# Mutating a minibinder against a Paenibacillus Tubby domain protein

The target was a Tubby C-terminal domain-containing protein from Paenibacillus, and the sequence used may represent just one domain of it.

Target sequence: MSLEGRHIHSELHVKIMDSSPWLGRRKWAITTMREGRESLSFLKDRSKIATHPRLIWTNEEHEYVIAKDPLNRTTTISDSCSHAVVGEIAKVPGGKLNQRELVIYDNALCPLVLPCIDRIMKTIY

Starting minibinder, 94 residues: NEPEESLELEDSDGTVRVRIVDDEVILEFPDGEIITGPRSPFDDEIAIIAALVQRAARKPGTSRHFKYKADDGSSFEVQFFPNGKTIIRLQDPN

The two are predicted to dock like this:
Amino acid sequence: MSLEGRHIHSELHVKIMDSSPWLGRRKWAITTMREGRESLSFLKDRSKIATHPRLIWTNEEHEYVIAKDPLNRTTTISDSCSHAVVGEIAKVPGGKLNQRELVIYDNALCPLVLPCIDRIMKTIY
Amino acid sequence: NEPEESLELEDSDGTVRVRIVDDEVILEFPDGEIITGPRSPFDDEIAIIAALVQRAARKPGTSRHFKYKADDGSSFEVQFFPNGKTIIRLQDPN
Repeated sequence: MSLEGRHIHSELHVKIMDSSPWLGRRKWAITTMREGRESLSFLKDRSKIATHPRLIWTNEEHEYVIAKDPLNRTTTISDSCSHAVVGEIAKVPGGKLNQRELVIYDNALCPLVLPCIDRIMKTIY
Repeated sequence: NEPEESLELEDSDGTVRVRIVDDEVILEFPDGEIITGPRSPFDDEIAIIAALVQRAARKPGTSRHFKYKADDGSSFEVQFFPNGKTIIRLQDPN
């Protein structure tokens, strides 16, 4: 029977908890479960003005800058040290309002983090 | 609620059946594979995307394209490429 042994419980998931201090900038804790391993990272709002959203995403190994350029309306996720772009969030050309495209260029980055970041950015701005 | 939703499978073989029960999402693929996973605190679309990522990881080096539309007008598309690039398109509810 080809169906037996094909039931898989996914161990890939992401949890996001608002951990903003009582006084201060918004902060979220992101827990990623992947291949049976948990990892913890933090997303911190470092925007100086509302029209230029800027978040810092850090874990034990990497720091990423998430910044929206108001001129091209693209949000980029880049490594703070190398400046390599590892992902993007952009409006779909010719698409409906609020339709977005999230691109993950390197699968070392968990693909679920970008949808979560997209949701978080919508709650800020 | 609505126990079954359809996803369009780019690679050929038909409809992925989606059920959301209590704290789980359940995806049944046309080849009979079933992937279950926890619900997302943001929305069910993130949990569905997680299951699709797991499905794609089991068949690396292939292209896959999934489309999903919910009753509230929200939708997503996910494309997995052989080189590991992933594109996710999201549409908010009406």

The site comprised two exposed strand edges on the target, around Ile8 and Leu102, and a helix running through Pro115 and Arg119. The binder's strand 4 paired with the first edge and its strand 7 with the second, while its first helix and the preceding loop faced the target's helix.

All structures and binding outcomes here were computed, and none was measured. Each trial mutated the best binder so far, called the template, and was compared with it.

## Trial 1: asparagine in place of Gly84, phenylalanine in place of Asp92

The binder's Gly84 grazed the target's Ile104 and Asn107, while Asp92 lay against Asn98 and formed salt bridges with Arg100 and Lys122. According to the prediction, the pair made the binder no better or worse at holding the target, and the template stayed.

Asn84 hydrogen-bonded to the target's Asn107. Phe92 rested on Arg100 and made backbone hydrogen bonds with Asn98. These gains may have offset the lost salt bridges.

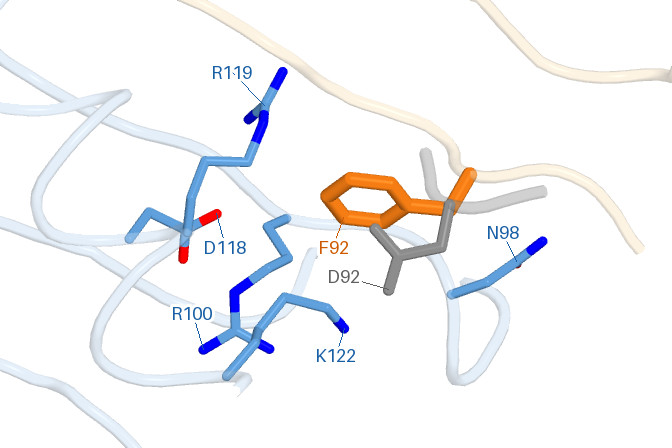
Phenylalanine in place of Asp92 near the target's Asn98, Arg100 and Lys122, with the old side chain gray, the new one orange and target residues blue. The close-ups each come from a single predicted structure, whose polar contacts are dashed; only those that persist from model to model count as bonds in the text.

## Trial 2: isoleucine in place of Ala51

Ala51, in the binder's first helix, had no steady contact with the target. The mutation yielded a binder predicted to be tighter, and it became the template.

Ile51 only brushed the target's Ser10, but the binder's Ile35 gained contact with Ser10, Phe42 with Ile120, and Ile46 with Arg119. The larger side chain may have helped indirectly by settling the helix and its neighbors.

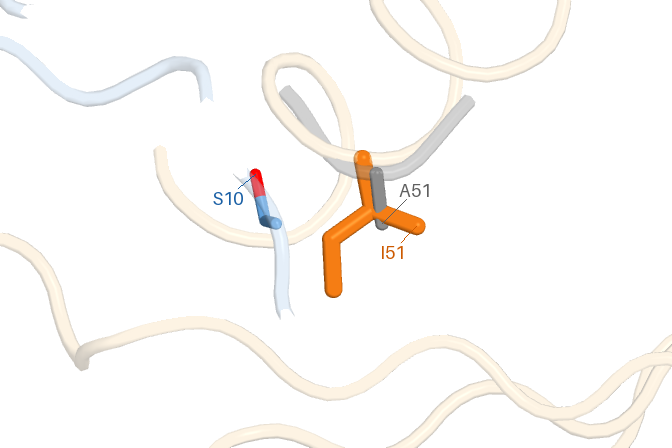
Isoleucine in place of Ala51, with the target's Ser10.

## Trial 3: isoleucine in place of Thr36

Thr36, on binder strand 4, made backbone hydrogen bonds with the target's Ile8 and Ser10 and lay against His9. Computationally, the mutant bound very unfavorably compared with the template and was dropped.

The pose shifted, leaving Ile36 only faintly touching the target's Ser10 and Leu12. Its backbone bonds vanished, as did the one between binder Ile34 and target Arg6. Isoleucine is bulkier than threonine and lacks its hydroxyl, which probably disturbed the close strand pairing.

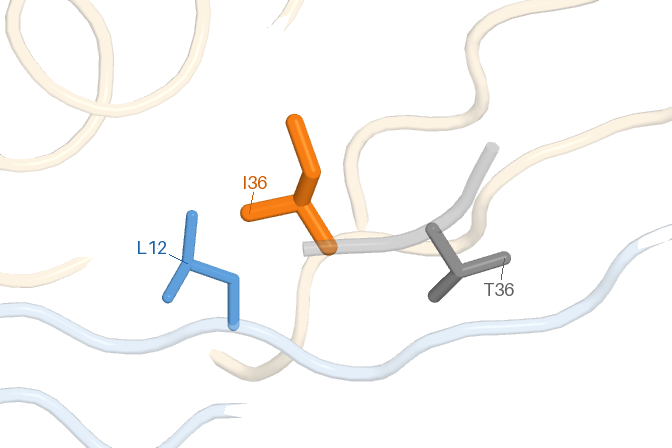
Isoleucine in place of Thr36 with the target's Leu12, the old binder laid onto the new pose.

## Trial 4: isoleucine in place of Thr36, leucine in place of Ile46

Thr36 paired with the target's strand at Ile8 and Ser10, and the binder's helical Ile46 touched Pro115 and Arg119. Together, the mutations greatly weakened predicted affinity, so the template was unchanged.

Ile36 kept the backbone bond to the target's Ser10 but lost that to Ile8. Leu46 touched Pro115 and Cys116. Given the previous trial, Ile36 was probably enough to explain the loss.

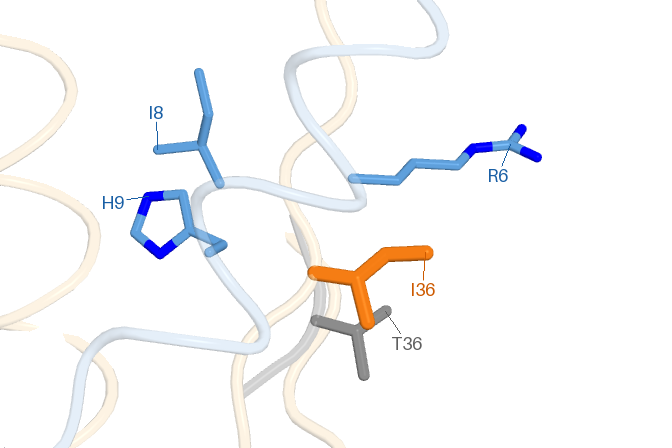
Isoleucine in place of Thr36, with the target's Arg6, Ile8 and His9.

## Trial 5: glycine in place of Asp22, isoleucine in place of Thr36

The binder's Asp22 sat in a loop without steady target contact, whereas Thr36 was bonded to the target's Ile8 and Ser10. The prediction had this binder worse at holding the target, and it was set aside.

Gly22 made no steady contact either, and Ile36 again lost both backbone bonds. The contacts did not explain why the penalty was milder than with Ile36 alone.

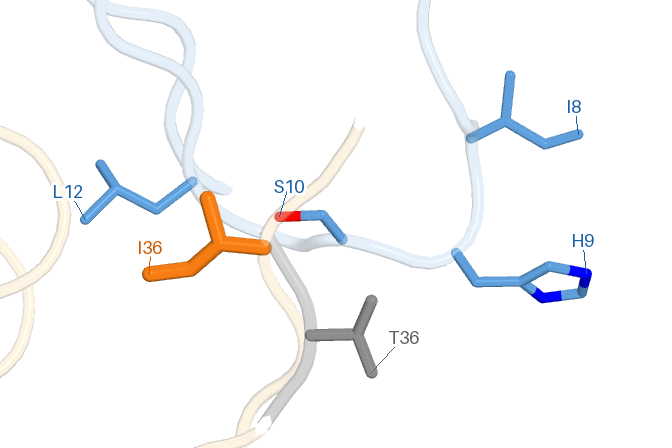
Isoleucine in place of Thr36, with the target's Ile8, His9, Ser10 and Leu12.

## Trial 6: glutamine in place of Ala47

Ala47, in the binder's first helix, made no steady target contact. Applied to the template, the mutation gave a looser binder in the model and was not kept.

Gln47 skimmed the target's Ser10, Leu12 and His13 without a steady hydrogen bond, and binder Ile46 lost contact with target Arg119. A long polar side chain may have crowded this space while offering little in return.

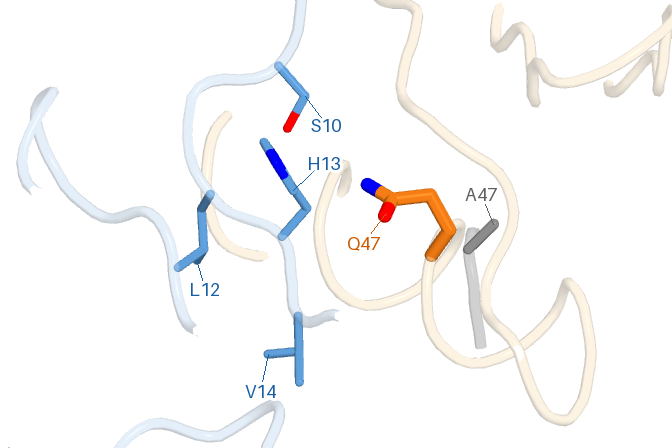
Glutamine in place of Ala47, with the target's Ser10, Leu12, His13 and Val14.

## Trial 7: tyrosine in place of Pro38, tryptophan in place of Phe42

Pro38, on binder strand 4, rested on the target's His13. Phe42, in the following loop, lay among Ile16, Cys116, Arg119 and Ile120. The computed binding was unfavorable compared with the template, which was retained.

Tyr38 still touched the target's His13, but Trp42 reached only Ile16 and Arg119. The larger ring may have fitted this mostly nonpolar patch poorly, although losing the rigid proline could also have contributed.

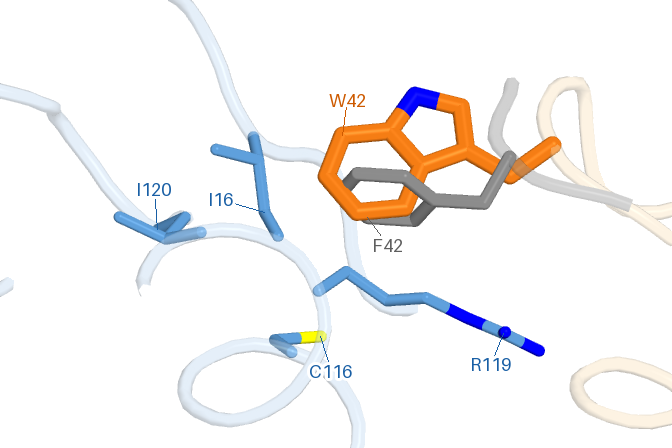
Tryptophan in place of Phe42, with the target's Ile16, Cys116, Arg119 and Ile120.

## Trial 8: lysine in place of Ile88

Ile88, on binder strand 7, made a backbone hydrogen bond with the target's Leu102 and touched Pro115. The mutation sharply weakened predicted affinity and was discarded.

Lys88 kept the backbone bond but lost the contact with the target's Pro115. This position faced a nonpolar surface, where a charged group would probably shed water without finding a partner.

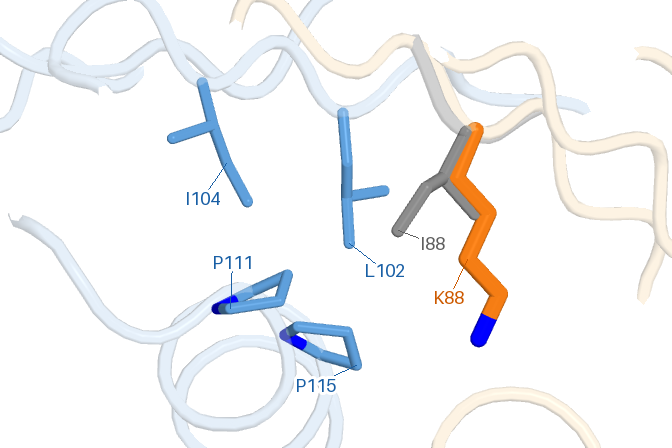
Lysine in place of Ile88, with the target's Leu102, Ile104, Pro111 and Pro115.

## Trial 9: glutamate in place of Gln54, lysine in place of Asp71

Gln54, in the binder's first helix, hydrogen-bonded to the target's Ser10 and the backbone of Glu11, and touched Leu12. Asp71, in a loop, had no steady target contact. According to the prediction, the double mutant held the target about as well as the template, which stayed.

Glu54 preserved those contacts and added a hydrogen bond to the backbone of the target's Leu12, while Lys71 found no partner. Glutamate resembles glutamine in shape and also accepts hydrogen bonds, so it could plausibly do the same job.

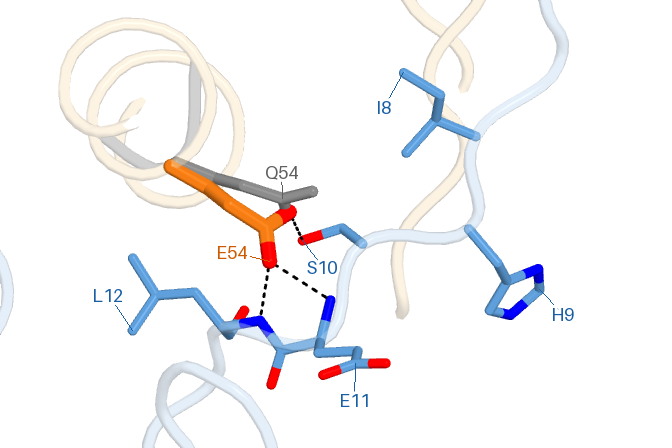
Glutamate in place of Gln54, with the target's Ile8 through Leu12.

## Trial 10: arginine in place of Pro38

The binder's Pro38 lay against the target's His13. This mutation yielded a binder expected to be looser and was not carried forward.

Arg38 only grazed the target's Ser10 and His13, and binder Phe42 lost contact with target Cys116 and Ile120. Proline's ring may have both fitted against His13 and shaped the loop that presented Phe42.

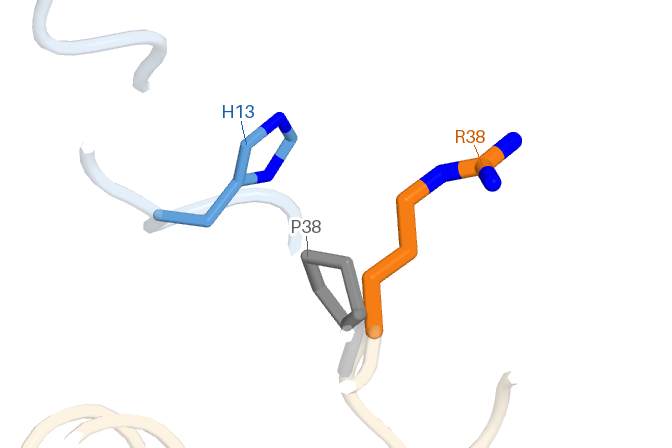
Arginine in place of Pro38, with the target's His13.

## Trial 11: glutamate in place of Gly32, leucine in place of Arg89

Gly32, on binder strand 4, brushed the target's Arg6. Arg89, on strand 7, lay against Glu101 and formed a salt bridge with it. Computationally, the mutant bound comparably to the template and did not replace it.

Glu32 remained only lightly in touch with the target's Arg6. Leu89 still lay against Glu101 without the salt bridge. That charge pair was probably dispensable, as solvent-exposed ones often are.

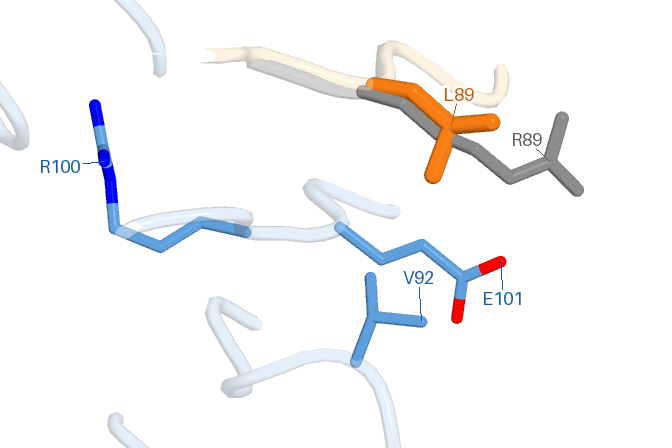
Leucine in place of Arg89, with the target's Val92, Arg100 and Glu101.

## Trial 12: leucine in place of Phe42, isoleucine in place of Lys85

Phe42 covered the target's Ile16, Cys116, Arg119 and Ile120, while Lys85, on binder strand 7, touched Val103 and Tyr105. The pair weakened predicted affinity and was dropped.

Leu42 retained only the target's Ile16, and Ile85 only Tyr105. Leucine seemed too small to span the patch that phenylalanine had covered, but either mutation could have caused the loss.

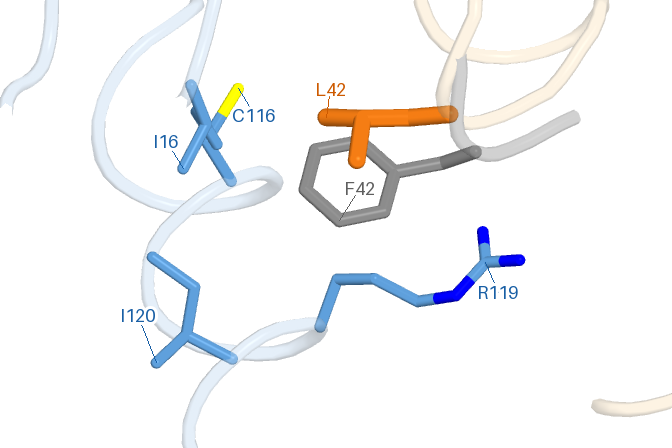
Leucine in place of Phe42, with the target's Ile16, Cys116, Arg119 and Ile120.

## Trial 13: leucine in place of Glu33, leucine in place of Asn83

Glu33, on binder strand 4, touched the target's Ile8, and the loop residue Asn83 skimmed Asn107. In the prediction, these mutations left the binder no better or worse at holding the target, and the template stood.

Leu33 touched the target's Arg6 as well as Ile8, while Leu83 still only skimmed Asn107. Both positions probably lay too near the rim for extra nonpolar surface to matter much.

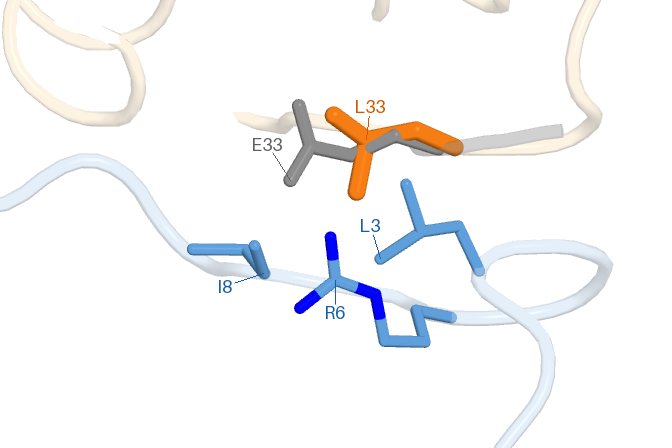
Leucine in place of Glu33, with the target's Leu3, Arg6 and Ile8.

## Trial 14: leucine in place of Ile46, tyrosine in place of Leu90

Ile46 touched the target's Pro115 and Arg119. Leu90, on binder strand 7, made a backbone hydrogen bond with Arg100 and lay against both Arg100 and Leu102. The mutations yielded a binder modelled as equivalent to the template, so neither was adopted.

Tyr90 kept the leucine's contacts and added a hydrogen bond to the target's Arg119. Leu46 touched only Cys116, which binder Phe42 no longer reached. A gain at one position may have cancelled a loss at the other.

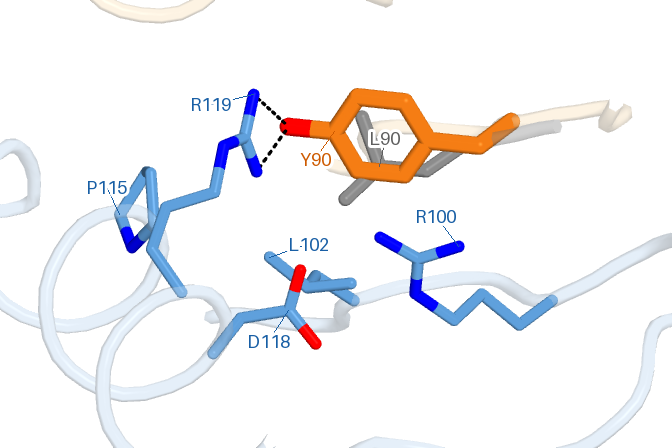
Tyrosine in place of Leu90, with the target's Arg100, Leu102, Pro115, Asp118 and Arg119.

## Trial 15: tryptophan in place of Ile88

The binder's Ile88 paired with the target's Leu102 and touched Pro115. Computationally, the mutant bound unfavorably compared with the template and was set aside.

Trp88 kept the backbone bond and lay against the target's Leu102 and Pro115, but binder Phe42 lost contact with target Cys116. The ring's nonpolar character probably suited this surface better than lysine had, while its bulk strained the surrounding fit.

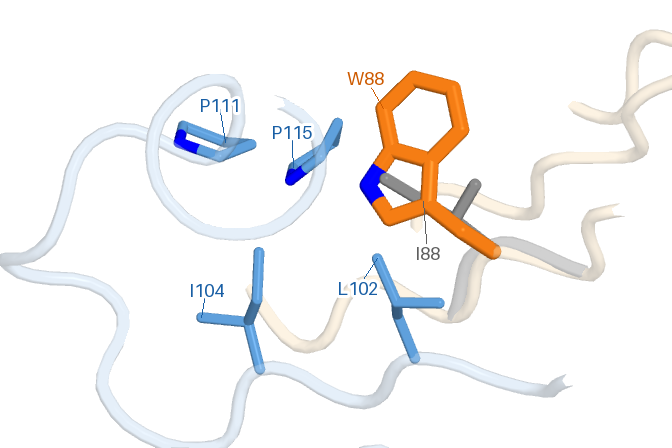
Tryptophan in place of Ile88, with the target's Leu102, Ile104, Pro111 and Pro115.

## Trial 16: glutamine in place of Phe42, valine in place of Ile88

Phe42 occupied the patch between the target's Ile16 and Arg119, and Ile88 touched Pro115 while pairing with Leu102. The two mutations greatly weakened predicted affinity and were discarded.

Gln42 had no steady target contact. The shorter Val88 kept its backbone bond but no longer reached the target's Pro115. Losing nonpolar contact in both places was the likely cause, though their shares could not be separated.

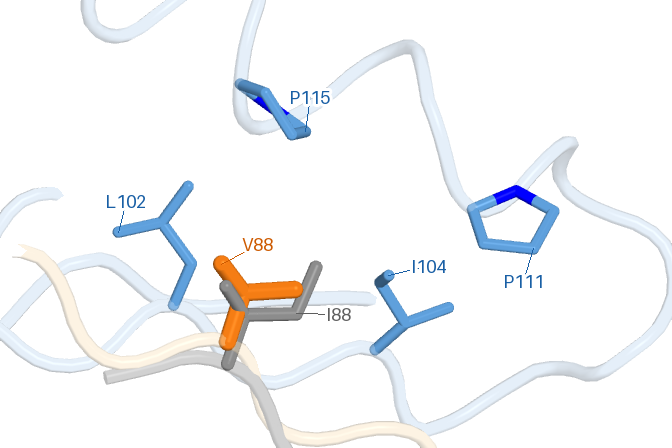
Valine in place of Ile88, with the target's Leu102, Ile104, Pro111 and Pro115.

## Trial 17: aspartate in place of Ile88, glutamine in place of Arg89

On binder strand 7, Ile88 met the target's Leu102 and Pro115, and Arg89 formed its salt bridge with Glu101. According to the prediction, the mutant was far worse at holding the target, and the template remained.

The complex could not be modelled reliably, so no new contacts could be assigned. Since Arg89 had been replaced earlier without evident cost, the charged Asp88 facing a nonpolar surface was the likelier cause.

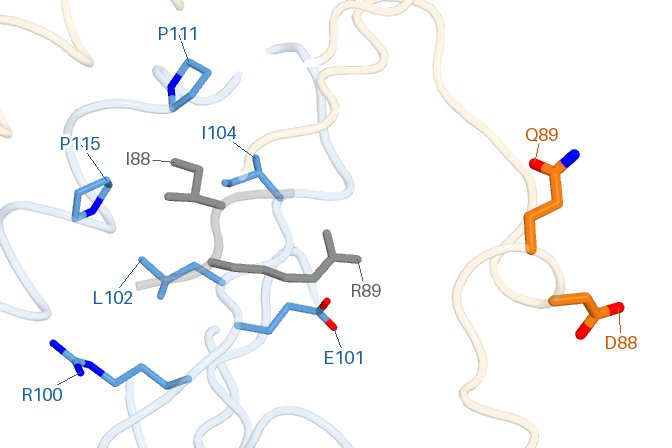
Aspartate in place of Ile88 and glutamine in place of Arg89, laid onto the earlier design's pose, with the target's Arg100 through Leu102, Ile104, Pro111 and Pro115.

## Trial 18: isoleucine in place of Thr86, tyrosine in place of Leu90

Thr86, on binder strand 7, made a backbone hydrogen bond with the target's Ile104 and touched both Ile104 and Pro111. Leu90 paired with Arg100 and touched Leu102. The mutations yielded a binder predicted to be tighter, which became the template.

Ile86 stayed paired with and nestled against the target's Ile104, a suitably nonpolar neighbor, though the Pro111 contact lapsed. Tyr90 kept the old contacts and both leaned on and hydrogen-bonded to Arg119. Elsewhere, binder Pro41 gained target Val14 and Ile16, while binder Ile88 lost target Pro115. Neither mutation was tried alone, and Tyr90 had given no net gain alongside Leu46, so the credit belonged to the pair.

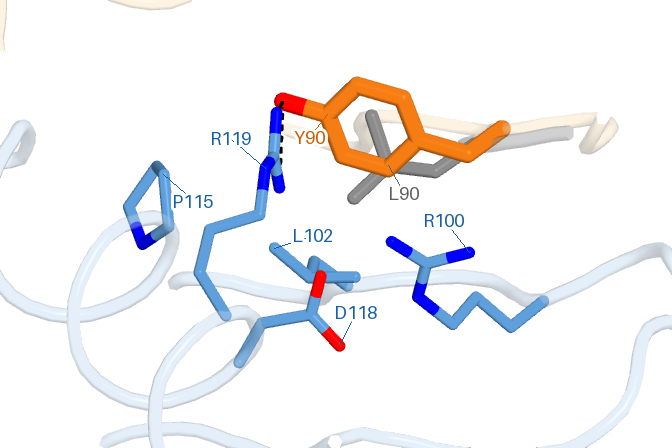
Tyrosine in place of Leu90, with the target's Arg100, Leu102, Pro115, Asp118 and Arg119.

## The resulting design

The best binder carried isoleucine in place of Ala51, isoleucine in place of Thr86 and tyrosine in place of Leu90. It was predicted to bind far better than the starting design, with a confidently modelled interface.

Final sequence: NEPEESLELEDSDGTVRVRIVDDEVILEFPDGEIITGPRSPFDDEIAIIAILVQRAARKPGTSRHFKYKADDGSSFEVQFFPNGKIIIRYQDPN

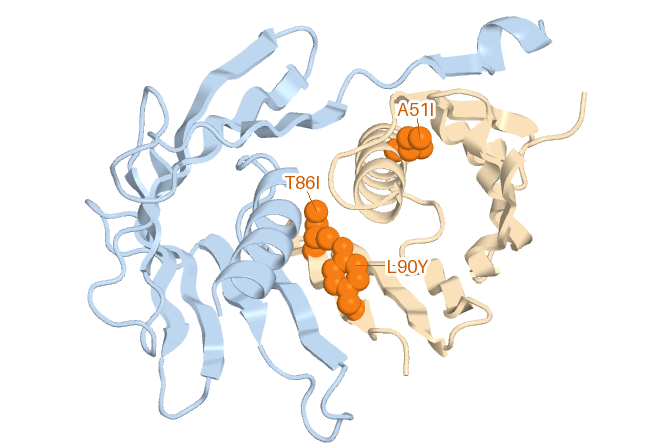
The whole final complex, with the target pale blue, the binder pale orange and the side chains that differ from the start as orange spheres.

## What this target wanted from a binder

The predictions favored backbone pairing along both target edges: binder Ile34 and Thr36 with the stretch from Arg6 to Ser10, and binder Ile86, Ile88 and Tyr90 with Ile104, Leu102 and Arg100. Threonine was preferred to isoleucine at binder position 36. Position 88 favored a medium-sized nonpolar side chain, since every replacement for isoleucine, alone or paired, fared worse, and charged ones far worse.

Against the target's helix, the models favored phenylalanine at binder position 42, with Pro38 just before it. Larger, smaller and polar substitutes for Phe42 all appeared in weaker predicted binders, though always with a second mutation. The target's Arg119 was met by binder Asp43 and Glu45 through salt bridges and by Tyr90 through a hydrogen bond, with Tyr90 favored in combination with Ile86.

Within the binder's first helix, the predictions preferred isoleucine at position 51 and alanine over glutamine at 47, and accepted glutamine or glutamate at 54. Paired mutations at binder positions 32, 33, 83, 84, 89 and 92 changed little, even when salt bridges were lost. The changes to avoid were those that loosened the strand pairing, put charge against the nonpolar surface or uncovered the patch beneath Phe42.